Client: The target is a DUF1292 domain-containing protein from Clostridiaceae.

Target sequence: MKDKIYSFRNENGDLLSYIVKEQLSVNSNDYIIMTPEKNKSKIEVYKYNYDEDNEALELVDDEKTIKMLKTISKVM

Starting antibody Fv: VH: EVQLQQSGAELVKPGASVKLSCKASGYTITDLFIHWVKQRPGQGLEWIGLIFPDNGFQYYNEKFKTRATLTVDKSSSTAYMQLSSLTSEDSAVYYCARNDLWDDYLYMDVWGTGTTVTVSS VL: QIVLTQSPALMAASPGEKVTITCSVSSSIDSNGLHWYQQKSETSPKPWIYGTSNFASGVPIRFSGSGSGTSYSLTISSLEAEDAATYYCQQSQSAVRTFGGGTKLEIK

Predicted structure:
């Protein structure tokens, strides 16, 4: 399966690219697990915000939520 | 000491439902996943599903999804599995088991005592 | 679902012999997600080896685990009578946990 890339630009116009590793739903929340292209050893978890366009992702930094997702994730 | 104490043996008729209990002691159940596992006589282990008591999240093996319901009562630290529409194929020992949310290996480190369910023919 | 295939399904060995039980996984998994359980007659399974090579509490040093990717094993360096049991491998890589079919180990 081809890697899916999620990209956006910061305030300086720099392109930031992430490799999408997994999408998970827990109750009414949707999560996307990604790794930066520039640092593939790092795994980041984002929560999808339904009230905004496809680029409205919120970083998840709540440790208990991350551990809960790890229990059902195949990539974490 | 963490223990998972399961309810006693059940003798039930085909088509009925059974609700099995699994009481955790020695730990707060909200930092645990509770798993349910089936073992038919002379056969191996089959995973039914899990529940995360803290937020009620449940995840099921598709084989059991339409007939099994996992619940928890946080105040009594007791997890439950209800299995409906029983047939002779459901005669088995049912185990609950846990994994600690904070342990990254995610193995079932404590197993319950098992409940034998016999579906009379 | 990830399928775990254990070999052999049944074996007998004499005290003192080296025993190796294998677990083949249908797709590659992280070795941290492969676990072994010991089950004796009429009792609950017990955690035995977790994350491929780590000992659960009380496991004798004659046991060891190894493997990666799709191929894993449990080894008993010098069999003792108390080791007679059924051993199951299990994966936690996917949300749907699966077990191997078990290896029943008997003492000659």
């Amino acid at each position: 399966m081809k890697d899916k890339i999620y990209s956006f630009r910061n305030e300086n116009g720099d392109l930031l690219s992430y490799i999408v590793k997994e999408q998970l739903s827990v109750n009414s929340n949707d999560y996307i697990i990604m790794t930066p292209e520039k640092n593939k050893s790092k795994i980041e978890v984002y929560k999808y915000n339904y009230d905004e366009d496809n680029e409205a992702l919120e970083l998840v930094d709540d440790e208990k939520t991350i551990k809960m997702l790890k229990t059902i994730s195949k990539v974490m | 000491e963490v223990q998972l104490q399961q309810s006693g043996a059940e003798l039930v008729k085909p088509g009925a439902s059974v609700k099995l209990s699994c009481k955790a002691s020695g730990y707060t159940i909200t930092d645990l996943f509770i798993h349910w596992v089936k073992q038919r006589p002379g056969q191996g282990l089959e995973w039914i599903g899990l529940i995360f008591p803290d937020n009620g999240f449940q995840y099921y093996n598709e084989k059991f999804k339409t007939r099994a319901t996992l619940t928890v009562d946080k105040s009594s630290s007791t997890a439950y599995m209800q299995l409906s529409s029983l047939t002779s194929e459901d005669s088995a020992v049912y185990y609950c088991a846990r994994n600690d949310l904070w342990d990254d290996y995610l193995y079932m480190d404590v197993w319950g005592t098992g409940t034998t369910v016999t579906v009379s023919s | 679902q990830i399928v775990l295939t254990q070999s052999p399904a049944l074996m007998a060995a004499s005290p003192g012999e080296k025993v190796t039980i294998t677990c083949s996984v249908s797709s590659s998994i992280d070795s941290n997600g492969l676990h072994w359980y010991q089950q004796k007659s009429e009792t609950s399974p017990k955690p035995w080896i977790y994350g491929t090579s780590n000992f659960a509490s009380g496991v004798p040093i004659r046991f060891s685990g190894s493997g990666s990717g799709t191929s894993y094993s449990l080894t008993i360096s010098s069999l003792e009578a108390e080791d007679a049991a059924t051993y199951y491998c299990q994966q936690s890589q996917s949300a749907v946990r699966t077990f191997g079919g078990g290896t029943k180990l008997e003492i000659k």

Consultant: All structures and binding effects discussed here are computed, not measured.

Client: Numbering each chain sequentially, with H: for heavy, L: for light and no prefix for the target, what do H:L106I, L:Q93G and L:A95D do?

Consultant: Predicted binding stays about the same, so the starting design remains the baseline. Isoleucine lies against K70 and T71 as leucine does. Glycine gives up the hydrogen bond from L:Q93 to the K74 backbone, while L:D95 trades I72 for K74 and H:Y59 picks up I72. The gains may offset the losses.

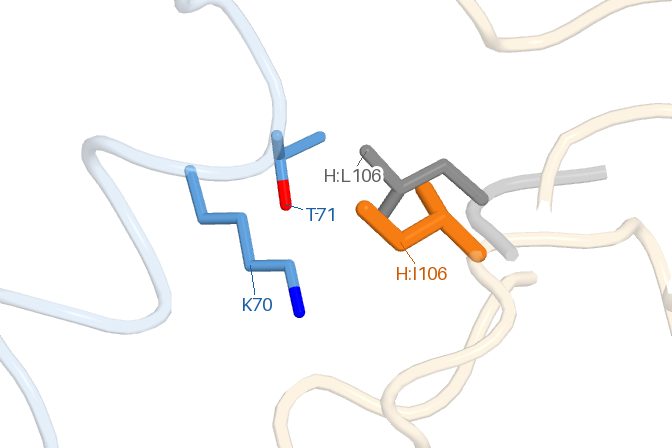
H:L106I beside K70 and T71, with the old side chain gray, the new one orange and target residues blue. These views use one predicted model apiece and draw its polar contacts as dashes; some don't hold up in repeat predictions, and the text doesn't count them.

Client: What about H:F33L with H:D104K?

Consultant: The pair is predicted to weaken binding sharply, leaving no reliable model of the complex. In the baseline, the H:F33 ring rests on M68 and T71, and H:D104 forms salt bridges with K67 and K70. A positive charge facing two lysines is a plausible problem, but so is losing the ring.

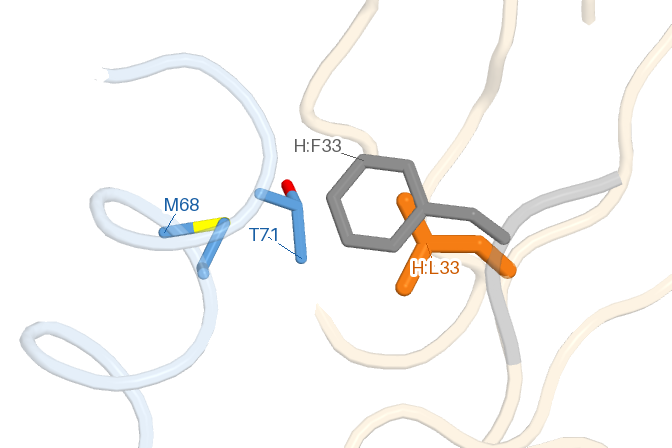
H:F33L with target M68 and T71.

Client: And H:L101Y with H:D104N?

Consultant: Predicted binding is much weaker, and the antibody's placement becomes uncertain. H:L101 fits against K64, K67 and M68, where tyrosine may be too bulky. Asparagine keeps the shape of H:D104 but lacks the charge for its salt bridges. Either could be responsible.

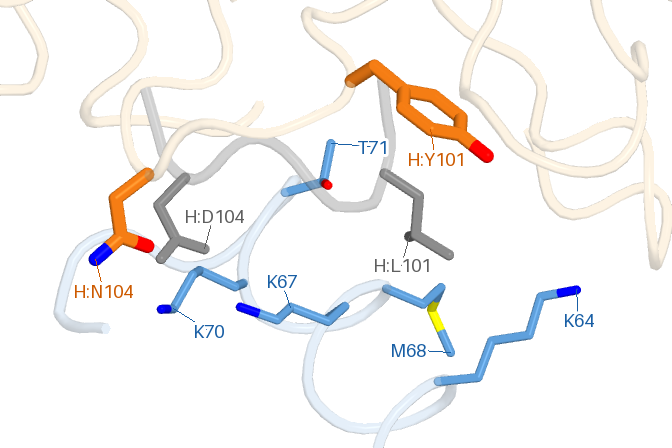
H:L101Y and H:D104N laid onto the baseline pose, with K64, K67, M68, K70 and T71.

Client: How does L:Q93E fare alone?

Consultant: It is predicted to weaken binding. The hydrogen bond to the K74 backbone disappears, glutamate only grazes S73, and H:L106 loses K70. Unlike glutamine, a charged glutamate side chain cannot donate a hydrogen bond, which may matter here, although the earlier glycine is tolerated alongside other mutations.

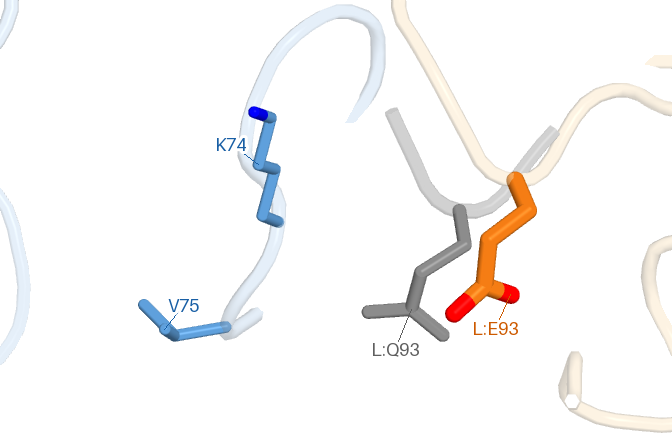
L:Q93E with target K74 and V75.

Client: Suppose we combine H:L50I, H:F57N and H:D104Q.

Consultant: That is predicted to weaken binding greatly, with no dependable binding arrangement. H:L50 only brushes I72, but H:F57 covers the hydrophobic V26 and I72, a poor setting for asparagine. The charge of H:D104 goes too, so the causes cannot be separated.

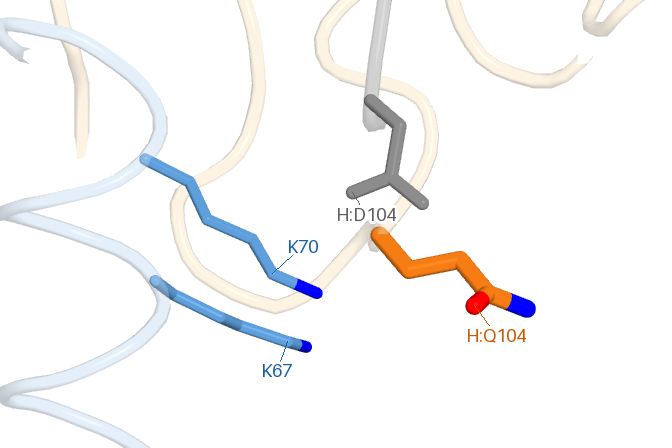
H:D104Q with target K67 and K70.

Client: What happens with H:N99Q?

Consultant: This mutation is predicted to strengthen binding and enters the baseline. Asparagine in this CDR-H3 position makes only slight contact with T71, whereas glutamine hydrogen-bonds to it. The extra methylene probably brings the amide within reach.

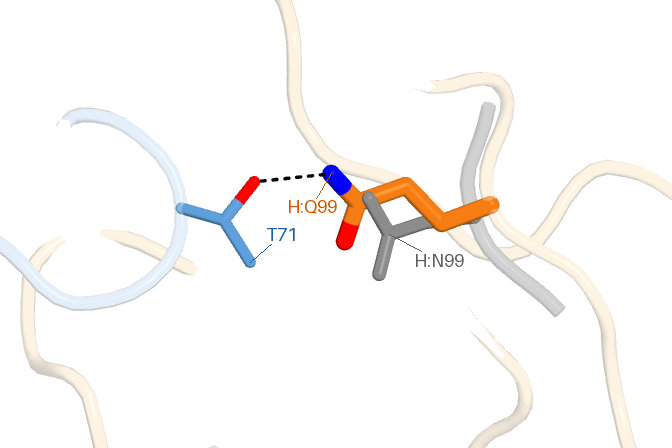
H:N99Q with target T71.

Client: And H:F57Y on that baseline?

Consultant: Predicted binding is essentially unchanged, so it is not kept. Both rings cover V26 and I72. The contact with N27 drops out, and the added hydroxyl finds no evident partner.

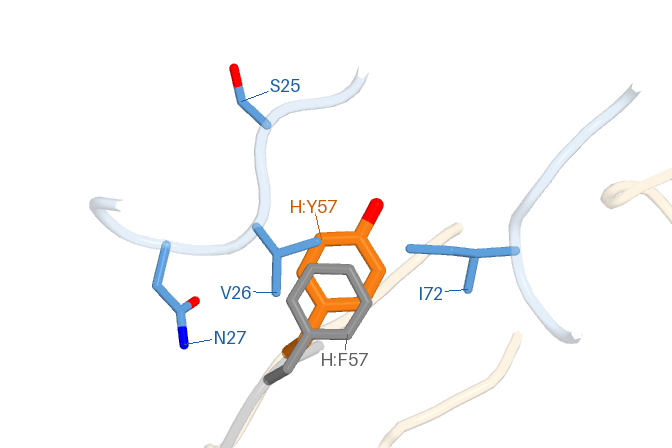
H:F57Y with target S25, V26, N27 and I72.

Client: What does H:L106V do?

Consultant: It is predicted to weaken binding. Leucine lies against K70 and T71, but valine merely skims T71, and H:D104 loses its salt bridge with K70. In this version of CDR-H3, the shorter side chain seems to fall short.

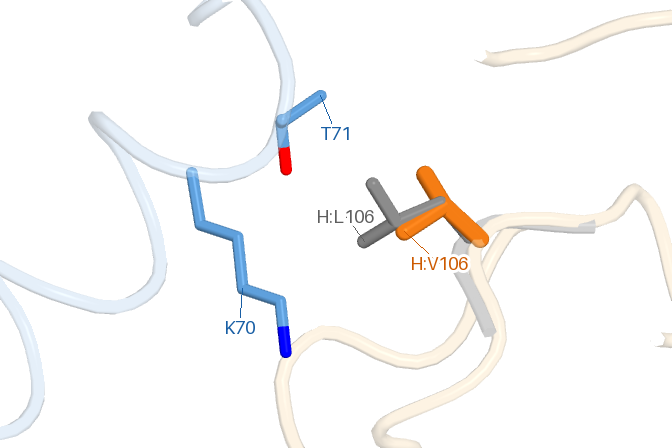
H:L106V with target K70 and T71.

Client: How about H:F57Y together with H:L101I?

Consultant: Together they are predicted to strengthen binding, and both join the baseline. Tyrosine retains V26 and I72, and isoleucine retains K64 and K67. Elsewhere, H:T30 gains a backbone hydrogen bond to K64, and H:F33 and H:L50 settle against I72, though H:L106 loosens from T71. Since H:F57Y alone is neutral, isoleucine or the pairing probably reseats the loops.

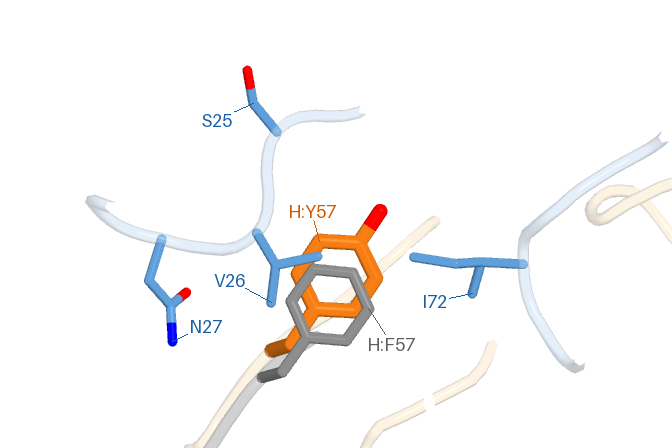
H:F57Y with target S25, V26, N27 and I72.

Client: What comes of H:D54E, H:Q99K and L:A95V?

Consultant: The set is predicted to weaken binding. Glutamate preserves the salt bridge with K64, and valine still meets I72, but H:K99 loses the T71 hydrogen bond and finds no lasting partner. The contacts gained by H:T30 and H:L50 also vanish, although H:L106 recovers T71. Lysine is a likely culprit, but it is not isolated.

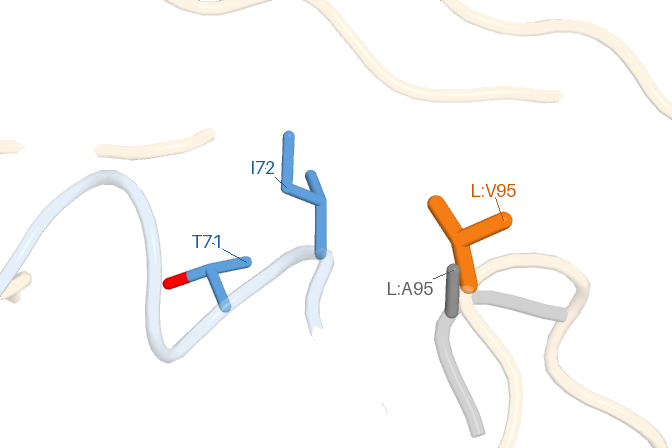
L:A95V with target T71 and I72.

Client: And H:Q99N, H:L106V and L:S94E?

Consultant: This design is predicted to strengthen binding and becomes the baseline. L:E94 reaches K74, where serine has no stable contact, placing an acid near a lysine. The restored asparagine now hydrogen-bonds to T71, valine fits against K70 and T71, and H:I101 adds M68, while H:D104 loses its K70 salt bridge. Valine alone is unfavorable on an earlier baseline, so context appears to matter, and no single mutation can take the credit.

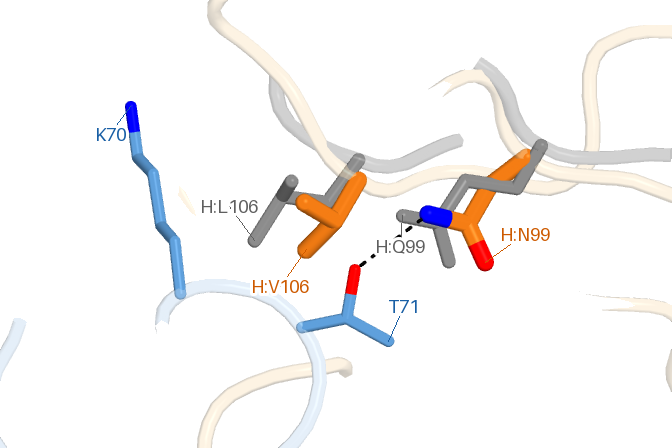
H:L106V and H:Q99N with target K70 and T71.

Client: What about H:D31P with H:Y57L?

Consultant: They are predicted to weaken binding considerably. Proline removes the salt bridge from H:D31 to K64 and could distort CDR-H1. Leucine still covers V26 and I72, and H:Y59 gains I72, so the contacts point more toward proline, without clearing leucine.

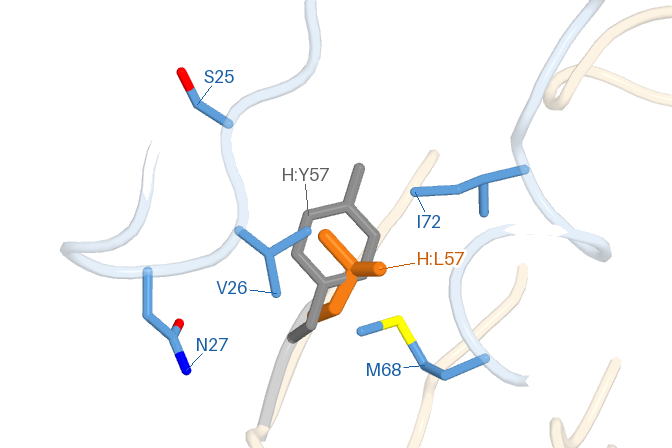
H:Y57L with target S25, V26, N27, M68 and I72.

Client: How does H:N99S compare?

Consultant: This one mutation is predicted to weaken binding severely, and no trustworthy complex emerges. H:N99 hydrogen-bonds to T71, and serine may be too short to do so. The starting design manages without that bond, however, so the side chain may also support the shape of CDR-H3.

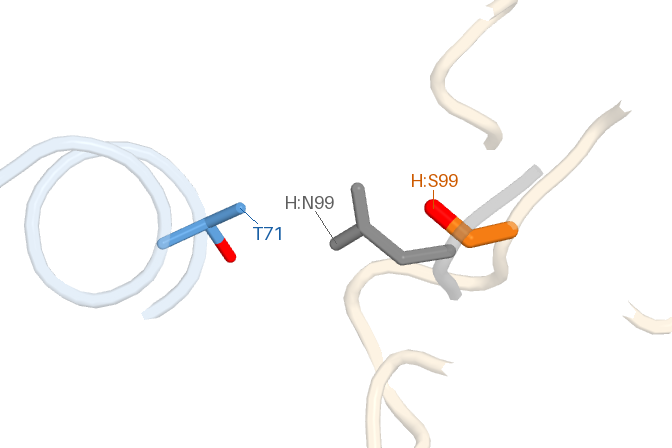
H:N99S with target T71.

Client: What do H:D31E, H:G56V and H:D104I give?

Consultant: Much weaker predicted binding, with the pose unresolved. Glutamate keeps the charge facing K64 but lengthens the side chain. H:G56 lies at the edge of N27, where valine could strain the CDR-H2 turn. H:D104 now holds K70 through a backbone hydrogen bond, yet isoleucine still removes an acid from a lysine-rich patch. Any of these could contribute.

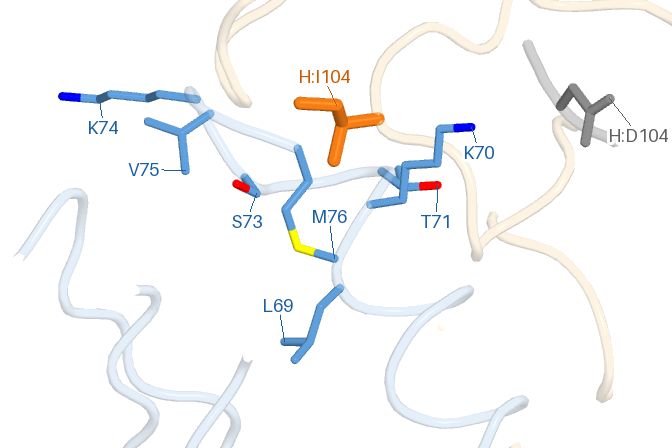
H:D104I laid onto the baseline pose, with L69, K70, T71, S73, K74, V75 and M76.

Client: And H:F52M, H:G56Q and L:E94Y?

Consultant: These are predicted to weaken binding markedly, and the modelled placement is unreliable. Methionine replaces the ring resting on M68, tyrosine removes the acid beside K74, and H:G56 loses the backbone freedom of glycine. The individual effects are unknown.

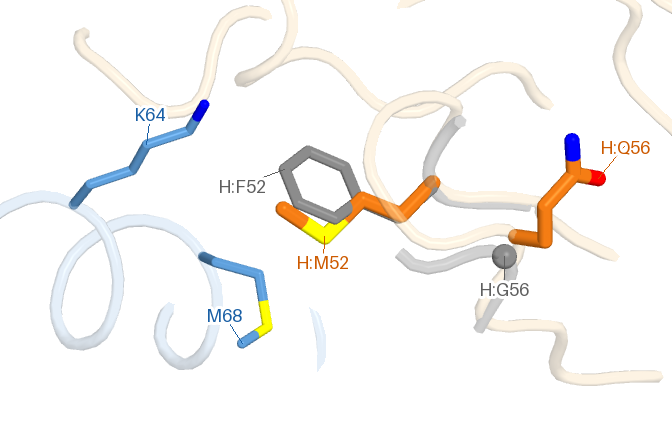
H:F52M and H:G56Q laid onto the baseline pose, with K64 and M68.

Client: What about H:L50Y, H:F52Y and H:N99I?

Consultant: The combination is predicted to weaken binding. Isoleucine cannot form the side-chain hydrogen bond to T71 and hardly reaches it. H:Y52 keeps M68, while H:Y50 only grazes I72. H:Y57 gains N27, but H:I101 loses M68 and L:A95 loses I72, suggesting a looser fit.

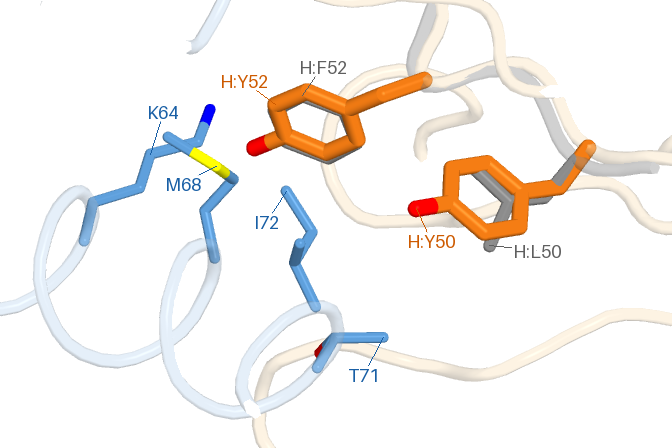
H:F52Y and H:L50Y with target K64, M68, T71 and I72.

Client: And H:F52Y by itself?

Consultant: It makes little difference to predicted binding and is not kept. Either ring sits on M68, and H:D104 gains some contact with K70. That suggests the preceding loss comes from H:L50Y, H:N99I or the combination.

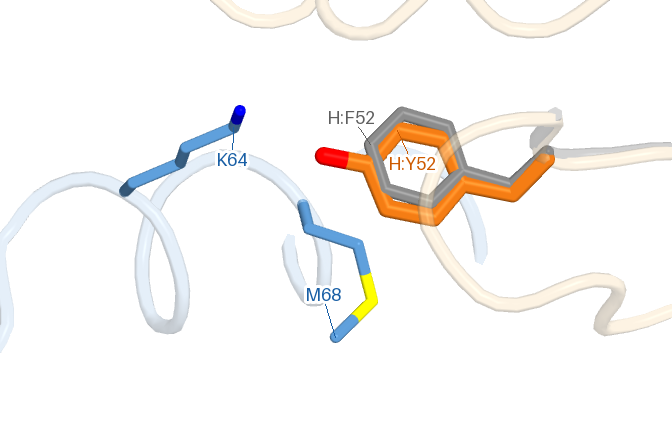
H:F52Y with target K64 and M68.

Client: Which design is best overall?

Consultant: The one carrying H:F57Y, H:L101I, H:L106V and L:S94E, with H:N99 back as it starts. It is predicted to bind far more strongly than the starting design, with a confidently modelled interface.

Its sequence: VH: EVQLQQSGAELVKPGASVKLSCKASGYTITDLFIHWVKQRPGQGLEWIGLIFPDNGYQYYNEKFKTRATLTVDKSSSTAYMQLSSLTSEDSAVYYCARNDIWDDYVYMDVWGTGTTVTVSS VL: QIVLTQSPALMAASPGEKVTITCSVSSSIDSNGLHWYQQKSETSPKPWIYGTSNFASGVPIRFSGSGSGTSYSLTISSLEAEDAATYYCQQSQEAVRTFGGGTKLEIK

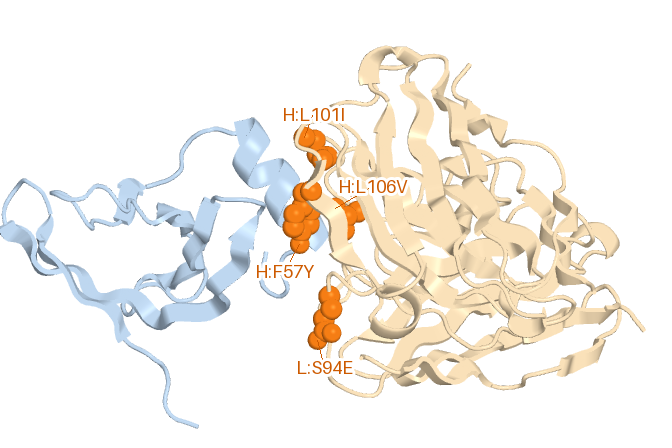
The final complex, with the target pale blue, the binder pale orange and side chains that differ from the start as orange spheres.

Client: So what does this target want from a binder?

Consultant: The predictions favor hydrophobic cover over M68, T71 and I72, with acids near the surrounding lysines. Aromatic H:F33 spans those three residues, a ring at H:52 rests on M68, and another at H:57 covers V26 and I72. Phenylalanine and tyrosine both serve at H:52 and H:57. H:I101 and H:W102 lie along the helix around K64 and K67, L:A95 meets I72, and H:106 suits an aliphatic residue whose best size depends on its neighbors.

Among polar residues, they favor H:D31 and H:D54 paired with K64, H:D104 near K70, L:E94 beside K74, and asparagine or glutamine at H:99 for T71. Hydrogen bonds involving the backbone link H:N55 to N27, L:Q93 to K74 and L:R97 to T71.

The clearest mutations to avoid are serine at H:99 and glutamate at L:93. Replacing H:D104 or H:G56, or putting proline at H:31, also accompanies large predicted losses, though always alongside other mutations.